# Mutating a helical minibinder against a Hydrogenimonas TraR/DksA family regulator

Target sequence: MAEMDLEYYKKRLLEEKERILKSMEAISDEMAVISAEDEIDDIEDMAELKIDNDRDKEVLRILVQQLKDVNDALRKIETGQYGIDEKTGEPIPEERLRANPAARSAVA

Starting binder: DEEDEENKKILKIIIKMMKFLKKIFKKLEKKLKNNGGKGSKKIRQNMKYVMDLMAIYFKILIMIARDDDDDDEAVEALFAFAEFL

Here is the predicted structure of the unmutated complex.
């Protein structure tokens, strides 16, 4: 059975972690811009603020879940458990790990 | 690790402050709706203060998460922040 190049996947996961964190920073910067606006119509301003917050909330939830998946995969590399389906204990196909290094299962 | 323990204390403080800020923001939203626009400039300014503080806490959470520890607590704090939005 061929040995998996864990350093390759670790590098991929660290790169993905940085991408996720930069996306979160962009949301933080957007929040600062929104809060700096001081416009005239209270009702219109409140509706716009709520819409922006709801959009950012959903995007942020996705990013935080992705961060959790990446961190868990990095921990699995450290503990020797990388590449194993969390539910079944079966090996995750390397083709799947190449597409998504943070995959948790052998099947979708 | 002494640095990880300090980060855990900081995360607990940030979570408590974000819960407090969310309560304030909800009260301000209610006042804004109930007043029909009366006194709305001061209420909007206070809502702006709350959002500015939330943005600062968010940047601190991101910084702690970048600290390359596989610390579930930073991820949980980020989930809690997302729920405050």
């Amino acid at each position: 059975m061929a040995e998996m190049d864990l350093e390759y996947y670790k590098k991929r996961l660290l790169e993905e972690k940085e991408r996720i964190l930069k996306s979160m920073e962009a949301i933080s910067d957007e929040m600062a811009v929104i809060s700096a606006e001081d416009e005239i119509d209270d009702i219109e301003d409140m509706a716009e603020l709520k819409i922006d917050n709801d959009r950012d909330k959903e995007v942020l939830r996705i990013l935080v879940q992705q961060l959790k998946d990446v961190n868990d995969a990095l921990r699995k590399i450290e503990t020797g458990q990388y590449g194993i389906d969390e539910k079944t204990g079966e090996p995750i196909p390397e083709e799947r790990l190449r597409a998504n290094p943070a995959a948790r299962s052998a099947v979708a | 690790d002494e640095e990880d323990e300090e980060n855990k204390k900081i995360l607990k403080i940030i979570i408590k402050m974000m819960k407090f800020l969310k309560k304030i923001f909800k009260k301000l939203e209610k006042k804004l709706k109930n007043n029909g626009g009366k006194g709305s400039k001061k209420i909007r300014q206070n809502m702006k203060y709350v959002m500015d503080l939330m943005a600062i806490y968010f940047k601190i959470l991101i910084m702690i998460a970048r600290d390359d520890d596989d610390d579930d607590e930073a991820v949980e704090a980020l989930f809690a922040f997302a729920e405050f939005l």

The site on this transcriptional regulator comprised two helical stretches and the acidic loop between them. A hydrophobic patch, including target M24, M31, L60 and V64, lay amid charged residues and faced the binder's second and third helices.

All structures and changes in binding described here were computed, not measured. Each variant was compared with the template, the best design at that point. Mutations always refer to the binder, and their contact partners to the target.

## Variant 1

S40->Y/K59->H/F81->V was predicted to bind far less avidly than the template, and gave no reliable pose. Binder K59 had hydrogen-bonded to target S28 and paired with D29, while F81 lay against target M31 and L60. Shortening both may have cost polar and hydrophobic anchorage together.

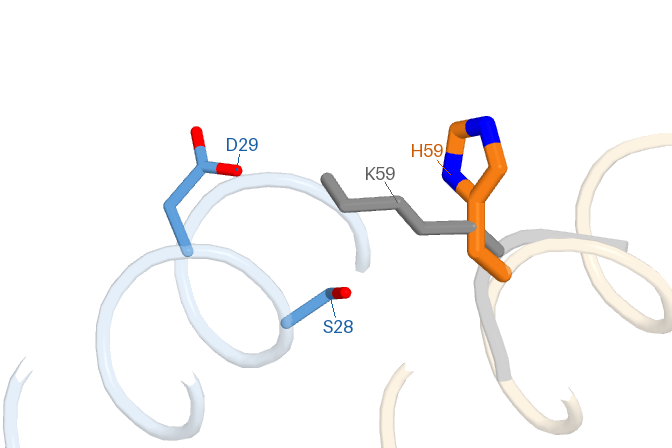
K59->H superposed on the template's pose near target S28 and D29, with the old side chain gray, the new orange and target residues blue. In every panel, a dashed line is a polar contact in that particular model; the description keeps to bonds found in a majority of the models.

## Variant 2

L32->T/D72->L/L78->V greatly worsened predicted binding, leaving the pose uncertain. Leucine could not reproduce binder D72's salt bridge to target R75, and valine probably lacked L78's reach toward target M24 and V64.

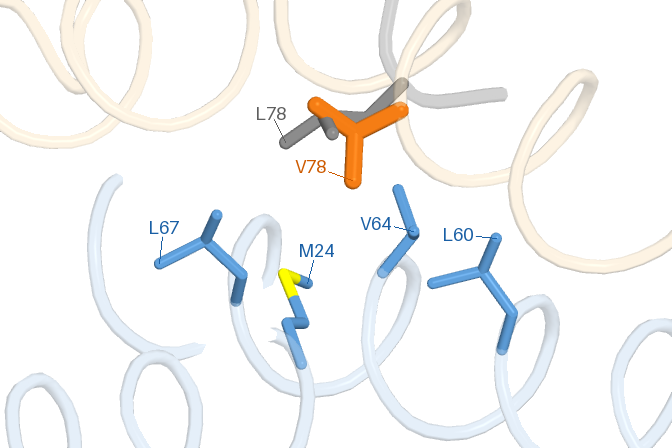
L78->V superposed on the template's pose near target M24, L60, V64 and L67.

## Variant 3

L32->W/R44->Y/A65->Y shifted modelled binding very unfavorably. Binder R44 had rested on target D42, and the other two had only grazed the target. The binder docked differently, with none of the new aromatics making steady contact, perhaps because they were too bulky.

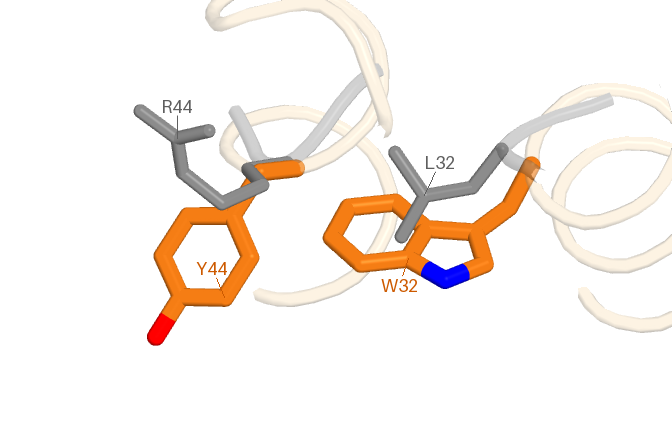
R44->Y and L32->W, with the template superposed on the variant's pose.

## Variant 4

The binder carrying K48->L/F58->L/F79->Q lost predicted affinity. Binder K48 had touched target S35 and A36, F58 the patch around M24 and M31, and F79 target V64 and Q65. The pose changed and none of the replacements engaged, leaving the cause unresolved.

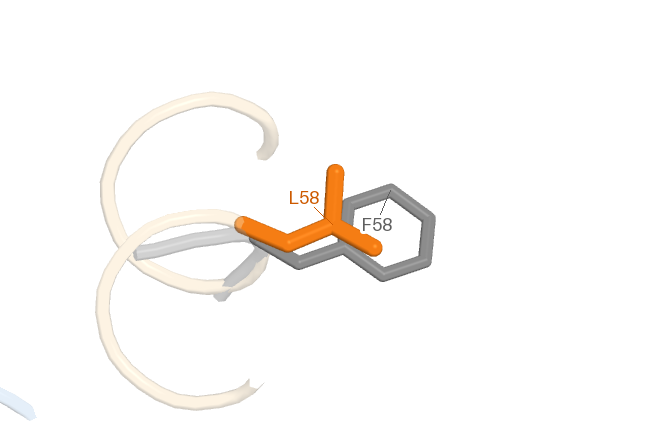
F58->L, with the template superposed on the variant's pose.

## Variant 5

L32->W/K48->Y/R66->V was expected to bind much more weakly, and could not be placed with confidence. Valine removed binder R66's salt bridges to target E18 and E25, and tyrosine removed a positive charge near the acidic loop. Both plausibly mattered.

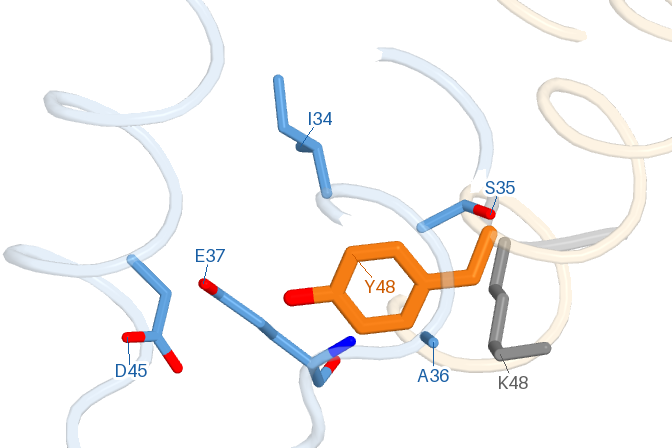
K48->Y superposed on the template's pose near target S35, A36 and E37.

## Variant 6

G37->Y/S40->H left predicted binding about the same. Neither position had made steady contact before. Binder Y37 now lay on target I43 and H40 brushed D41, but these peripheral additions evidently offered little, and the template was retained.

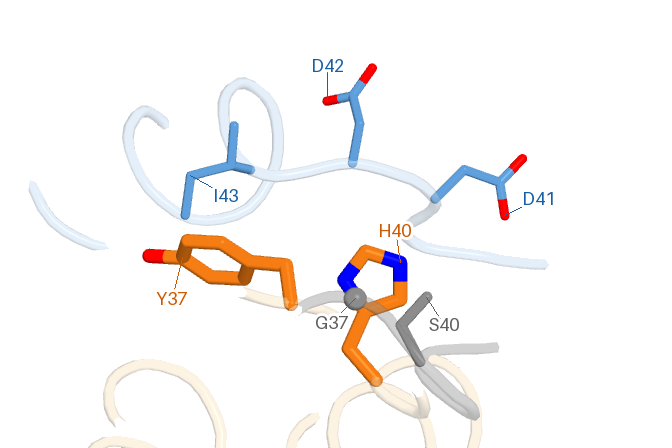
G37->Y and S40->H near target D41, D42 and I43.

## Variant 7

K48->R/D72->K moved computed binding sharply downward. Binder R48 added hydrogen bonds to the target's S35 and A36 backbone and a salt bridge to D38. However, binder K72 put a positive charge where aspartate had paired with target R75. That reversal was the likelier culprit, although binder D71 took up the pairing.

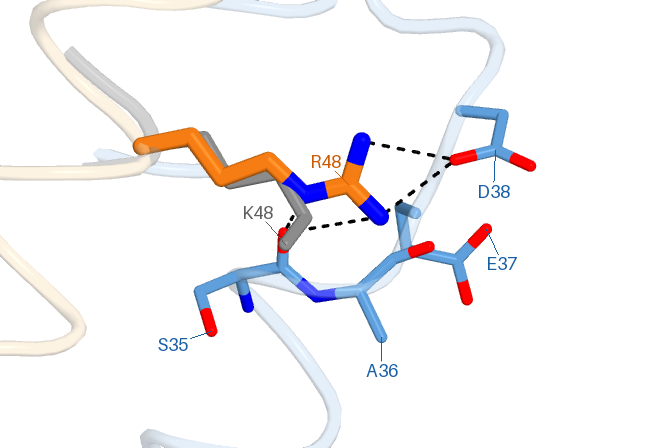
K48->R near target S35, A36, E37 and D38.

## Variant 8

F58->L/K59->S/V75->I showed a large loss of predicted affinity, with no dependable pose. Binder positions 58 and 75 stayed hydrophobic, the latter having faced target L67 and K68. Serine could not replace K59's salt bridge to target D29, which may have been the costlier change.

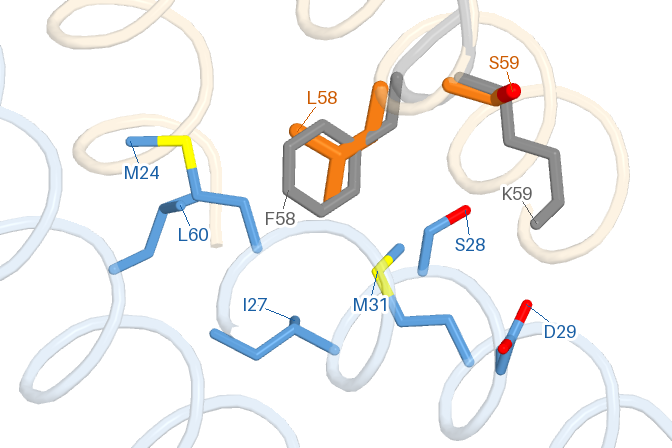
F58->L and K59->S near target M24, S28, D29, M31 and L60.

## Variant 9

A55->S/F58->Q/L78->K was predicted to bind less avidly. All three original side chains had covered the target's hydrophobic patch, at M31, M24 or both. The polar replacements, presumably costly to bury there, made no steady contacts in an altered pose.

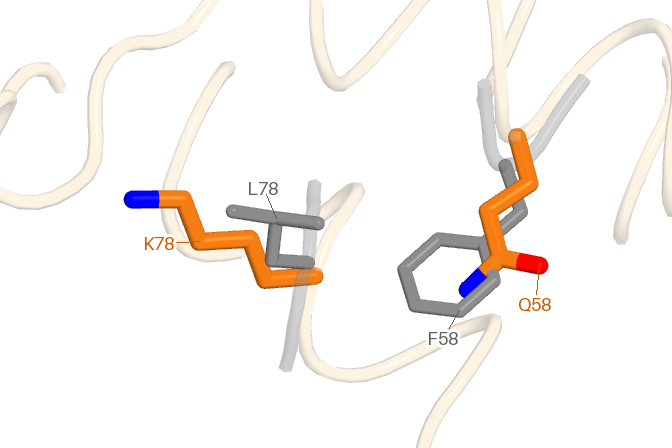
F58->Q and L78->K, with the template superposed on the variant's pose.

## Variant 10

K33->A/D70->N/E83->D improved predicted binding and became the template. Binder N70 gave up a backbone hydrogen bond to target R75, but also removed a negative charge near target E78, possibly relieving repulsion. Binder D83 kept the salt bridge to target R61, and position 33 remained out of contact.

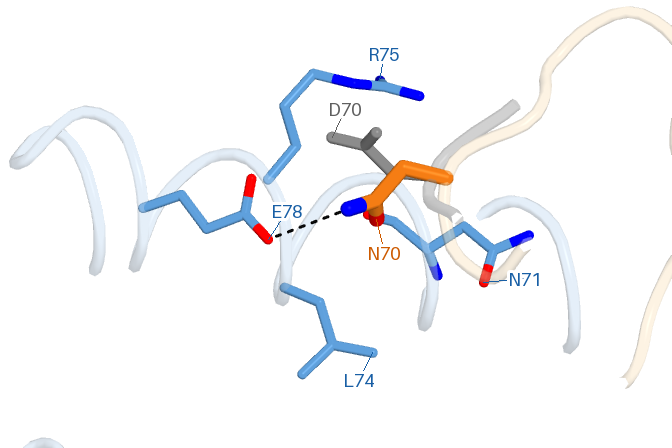
D70->N near target N71, L74, R75 and E78.

## Variant 11

Q45->R/D71->I/A82->V left modelled binding where it was and was not kept. Binder I71 gained packing on target L67 and N71, and V82 extended from target L60 to K57 and R61, while R45 stayed unengaged. Loss of binder D83's salt bridge to R61 may have offset the gains.

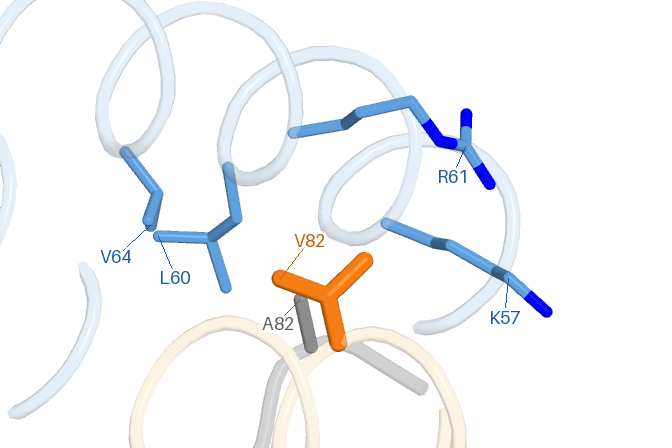
A82->V near target K57, L60, R61 and V64.

## Variant 12

The binder carrying R44->M/R85 in place of L85, that is R44->M/L85->R, gained predicted affinity and became the template. Binder M44 traded target D41 for I43 while keeping I40, D42 and M46, a largely nonpolar setting suited to methionine. Binder R85 left target N53, D56 and K57 for the acidic D54 and E58. Elsewhere, binder F25 reached target K50, and M51 reached L49 and N53.

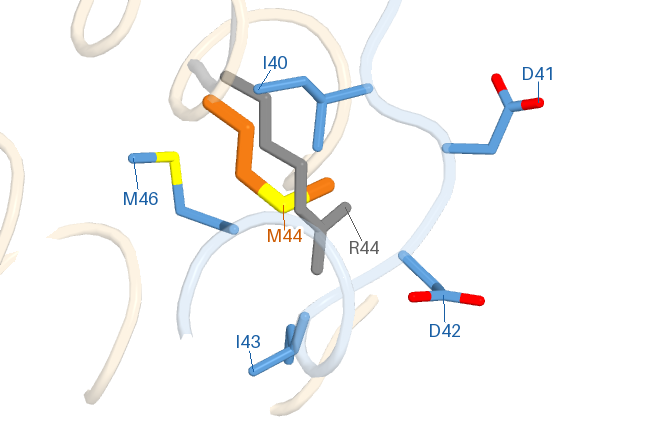
R44->M near target I40, D41, D42, I43 and M46.

## Variant 13

S40->D/K48->E/I62->L was expected to bind far more weakly. Binder K48 had hydrogen-bonded to the target's S35 backbone, and I62 had rested on target M24 and E25. Both contacts vanished in a different pose, conceivably because the acidic loop repelled the two new carboxylates.

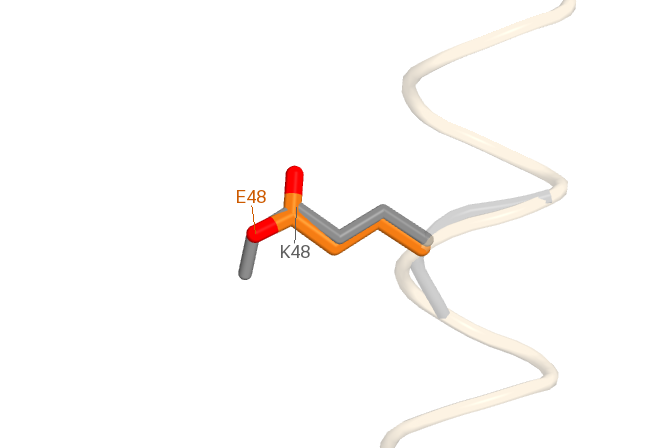
K48->E, with the template superposed on the variant's pose.

## Variant 14

F58->L/D71->I/V75->I strengthened predicted binding and was carried forward. Binder L58 kept only target S28 and L60, while I75 retained L67 and K68. Binder I71 exchanged polar bonds with target K17 and N71 for packing on L67 and N71. Variant 8 had shared two of these mutations, which cast further suspicion on its K59->S, although the templates differed.

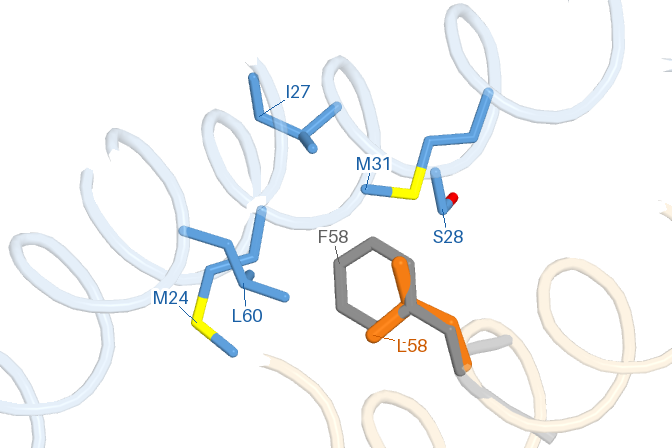
F58->L near target M24, I27, S28, M31 and L60.

## Variant 15

K48->L/K59->S/R85->L shifted computed binding steeply for the worse. Three positive charges were removed, which had lain by target E37, D29 and D54/E58, respectively. The binder settled into another pose, consistent with reliance on charge complementarity.

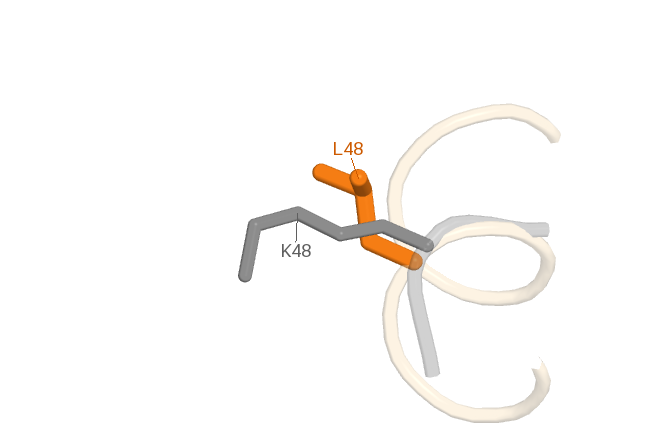
K48->L, with the template superposed on the variant's pose.

## Variant 16

E29->L/R85->L brought a large drop in predicted affinity. Binder L85 left target D54 and E58 for N53 and K57, and L29 lost glutamate's glancing contact with target K50. Packing by binder F25 on K50 and M51 on N53 also disappeared, undoing much of what variant 12 had gained.

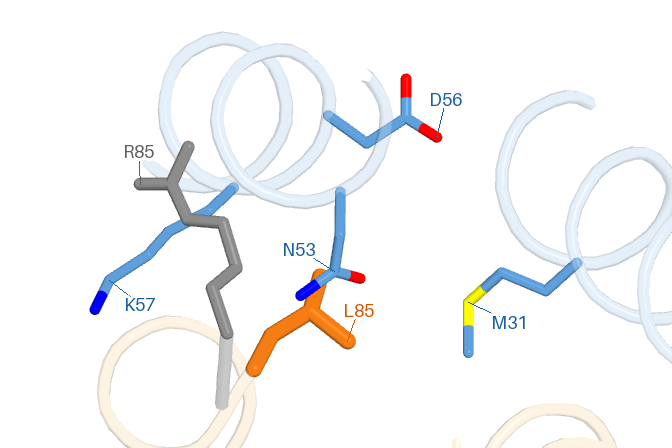
R85->L near target M31, N53, D56 and K57, with the template superposed on the variant's pose.

## Variant 17

M51->P/F81->V was predicted to bind much less avidly. Proline, liable to distort the second helix, lost M51's packing on target L49 and N53. Binder V81 kept target L60 but no longer reached M31 or K57, and the pose slipped.

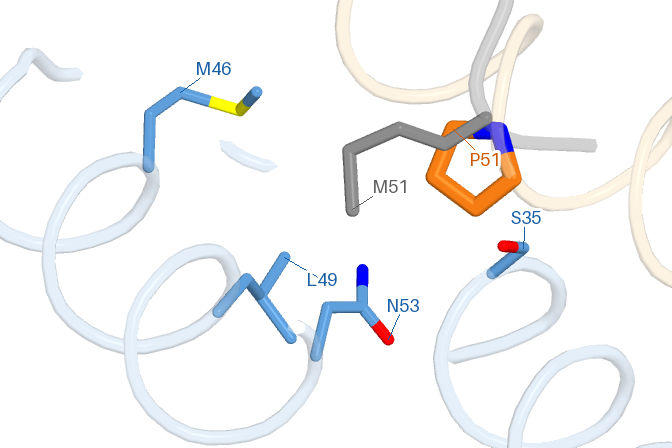
M51->P near target S35, M46, L49 and N53.

## Variant 18

M47->L/L58->F/I62->T severely worsened modelled binding. Binder M47 had lain on target M46, L58 on S28 and L60, and I62 on M24 and E25. All three positions disengaged in a new pose. Phenylalanine had been accommodated earlier, so the other two mutations were more suspect.

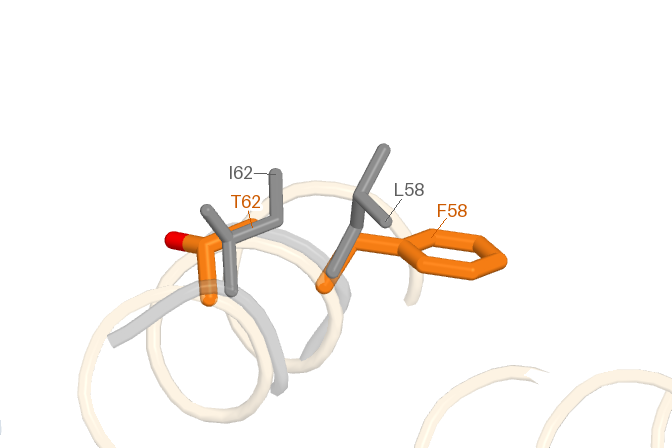
I62->T and L58->F, with the template superposed on the variant's pose.

## Variant 19

F25->L/L32->F/R66->L had a strongly unfavorable effect on predicted binding. The binder redocked, losing F25's contact with target K50, L32's with I43, and R66's salt bridges to E18 and E25. As in variant 5, positions 32 and 66 changed together, so their effects could not be separated.

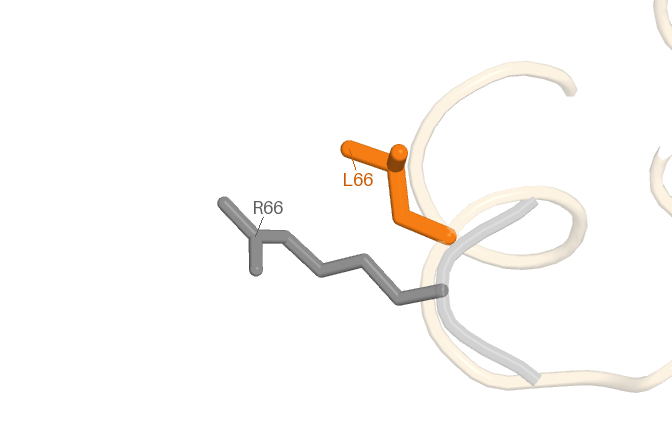
R66->L, with the template superposed on the variant's pose.

## What this target wants

Variant 14 was the best design, with a confidently modelled interface and far stronger predicted binding than the start.

Final binder: DEEDEENKKILKIIIKMMKFLKKIFKKLEKKLANNGGKGSKKIMQNMKYVMDLMAIYLKILIMIARDDDNIDEAIEALFAFADFR

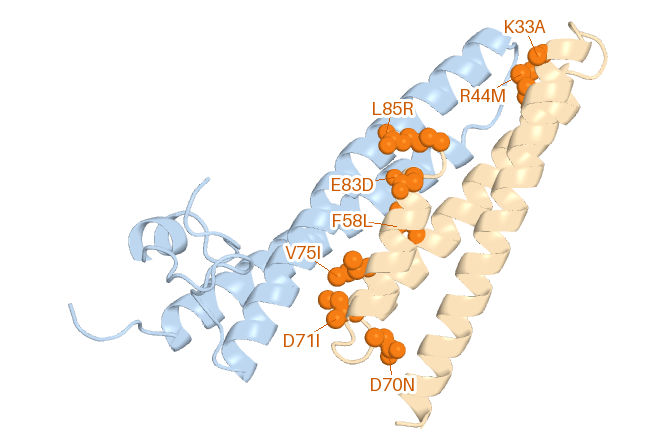
The final complex, with the target pale blue, the binder pale orange and side chains differing from the start as orange spheres.

The predictions favored a hydrophobic center, with binder A55, L58, I62, L78, F81 and A82 covering target M24, M31, L60 and V64. Binder I71, I75 and F79 extended this along the target helix toward L67 and K68, while M44, M47 and M51 covered target I40, I43, M46 and L49.

Around the rim they favored complementary charge. Binder K48 lay by the acidic loop, K59 paired with target D29, R66 with E18 and E25, and R85 rested on D54 and E58. Binder D68, D72 and D83 met target K17, R75 and R61, respectively.

The predictions disfavored variants that removed or reversed the rim charges at 48, 59, 66, 72 or 85, made the center polar, shrank L78 or F81, replaced L32, or put proline in the second helix. Because every variant combined mutations, these preferences for individual positions remained inferences.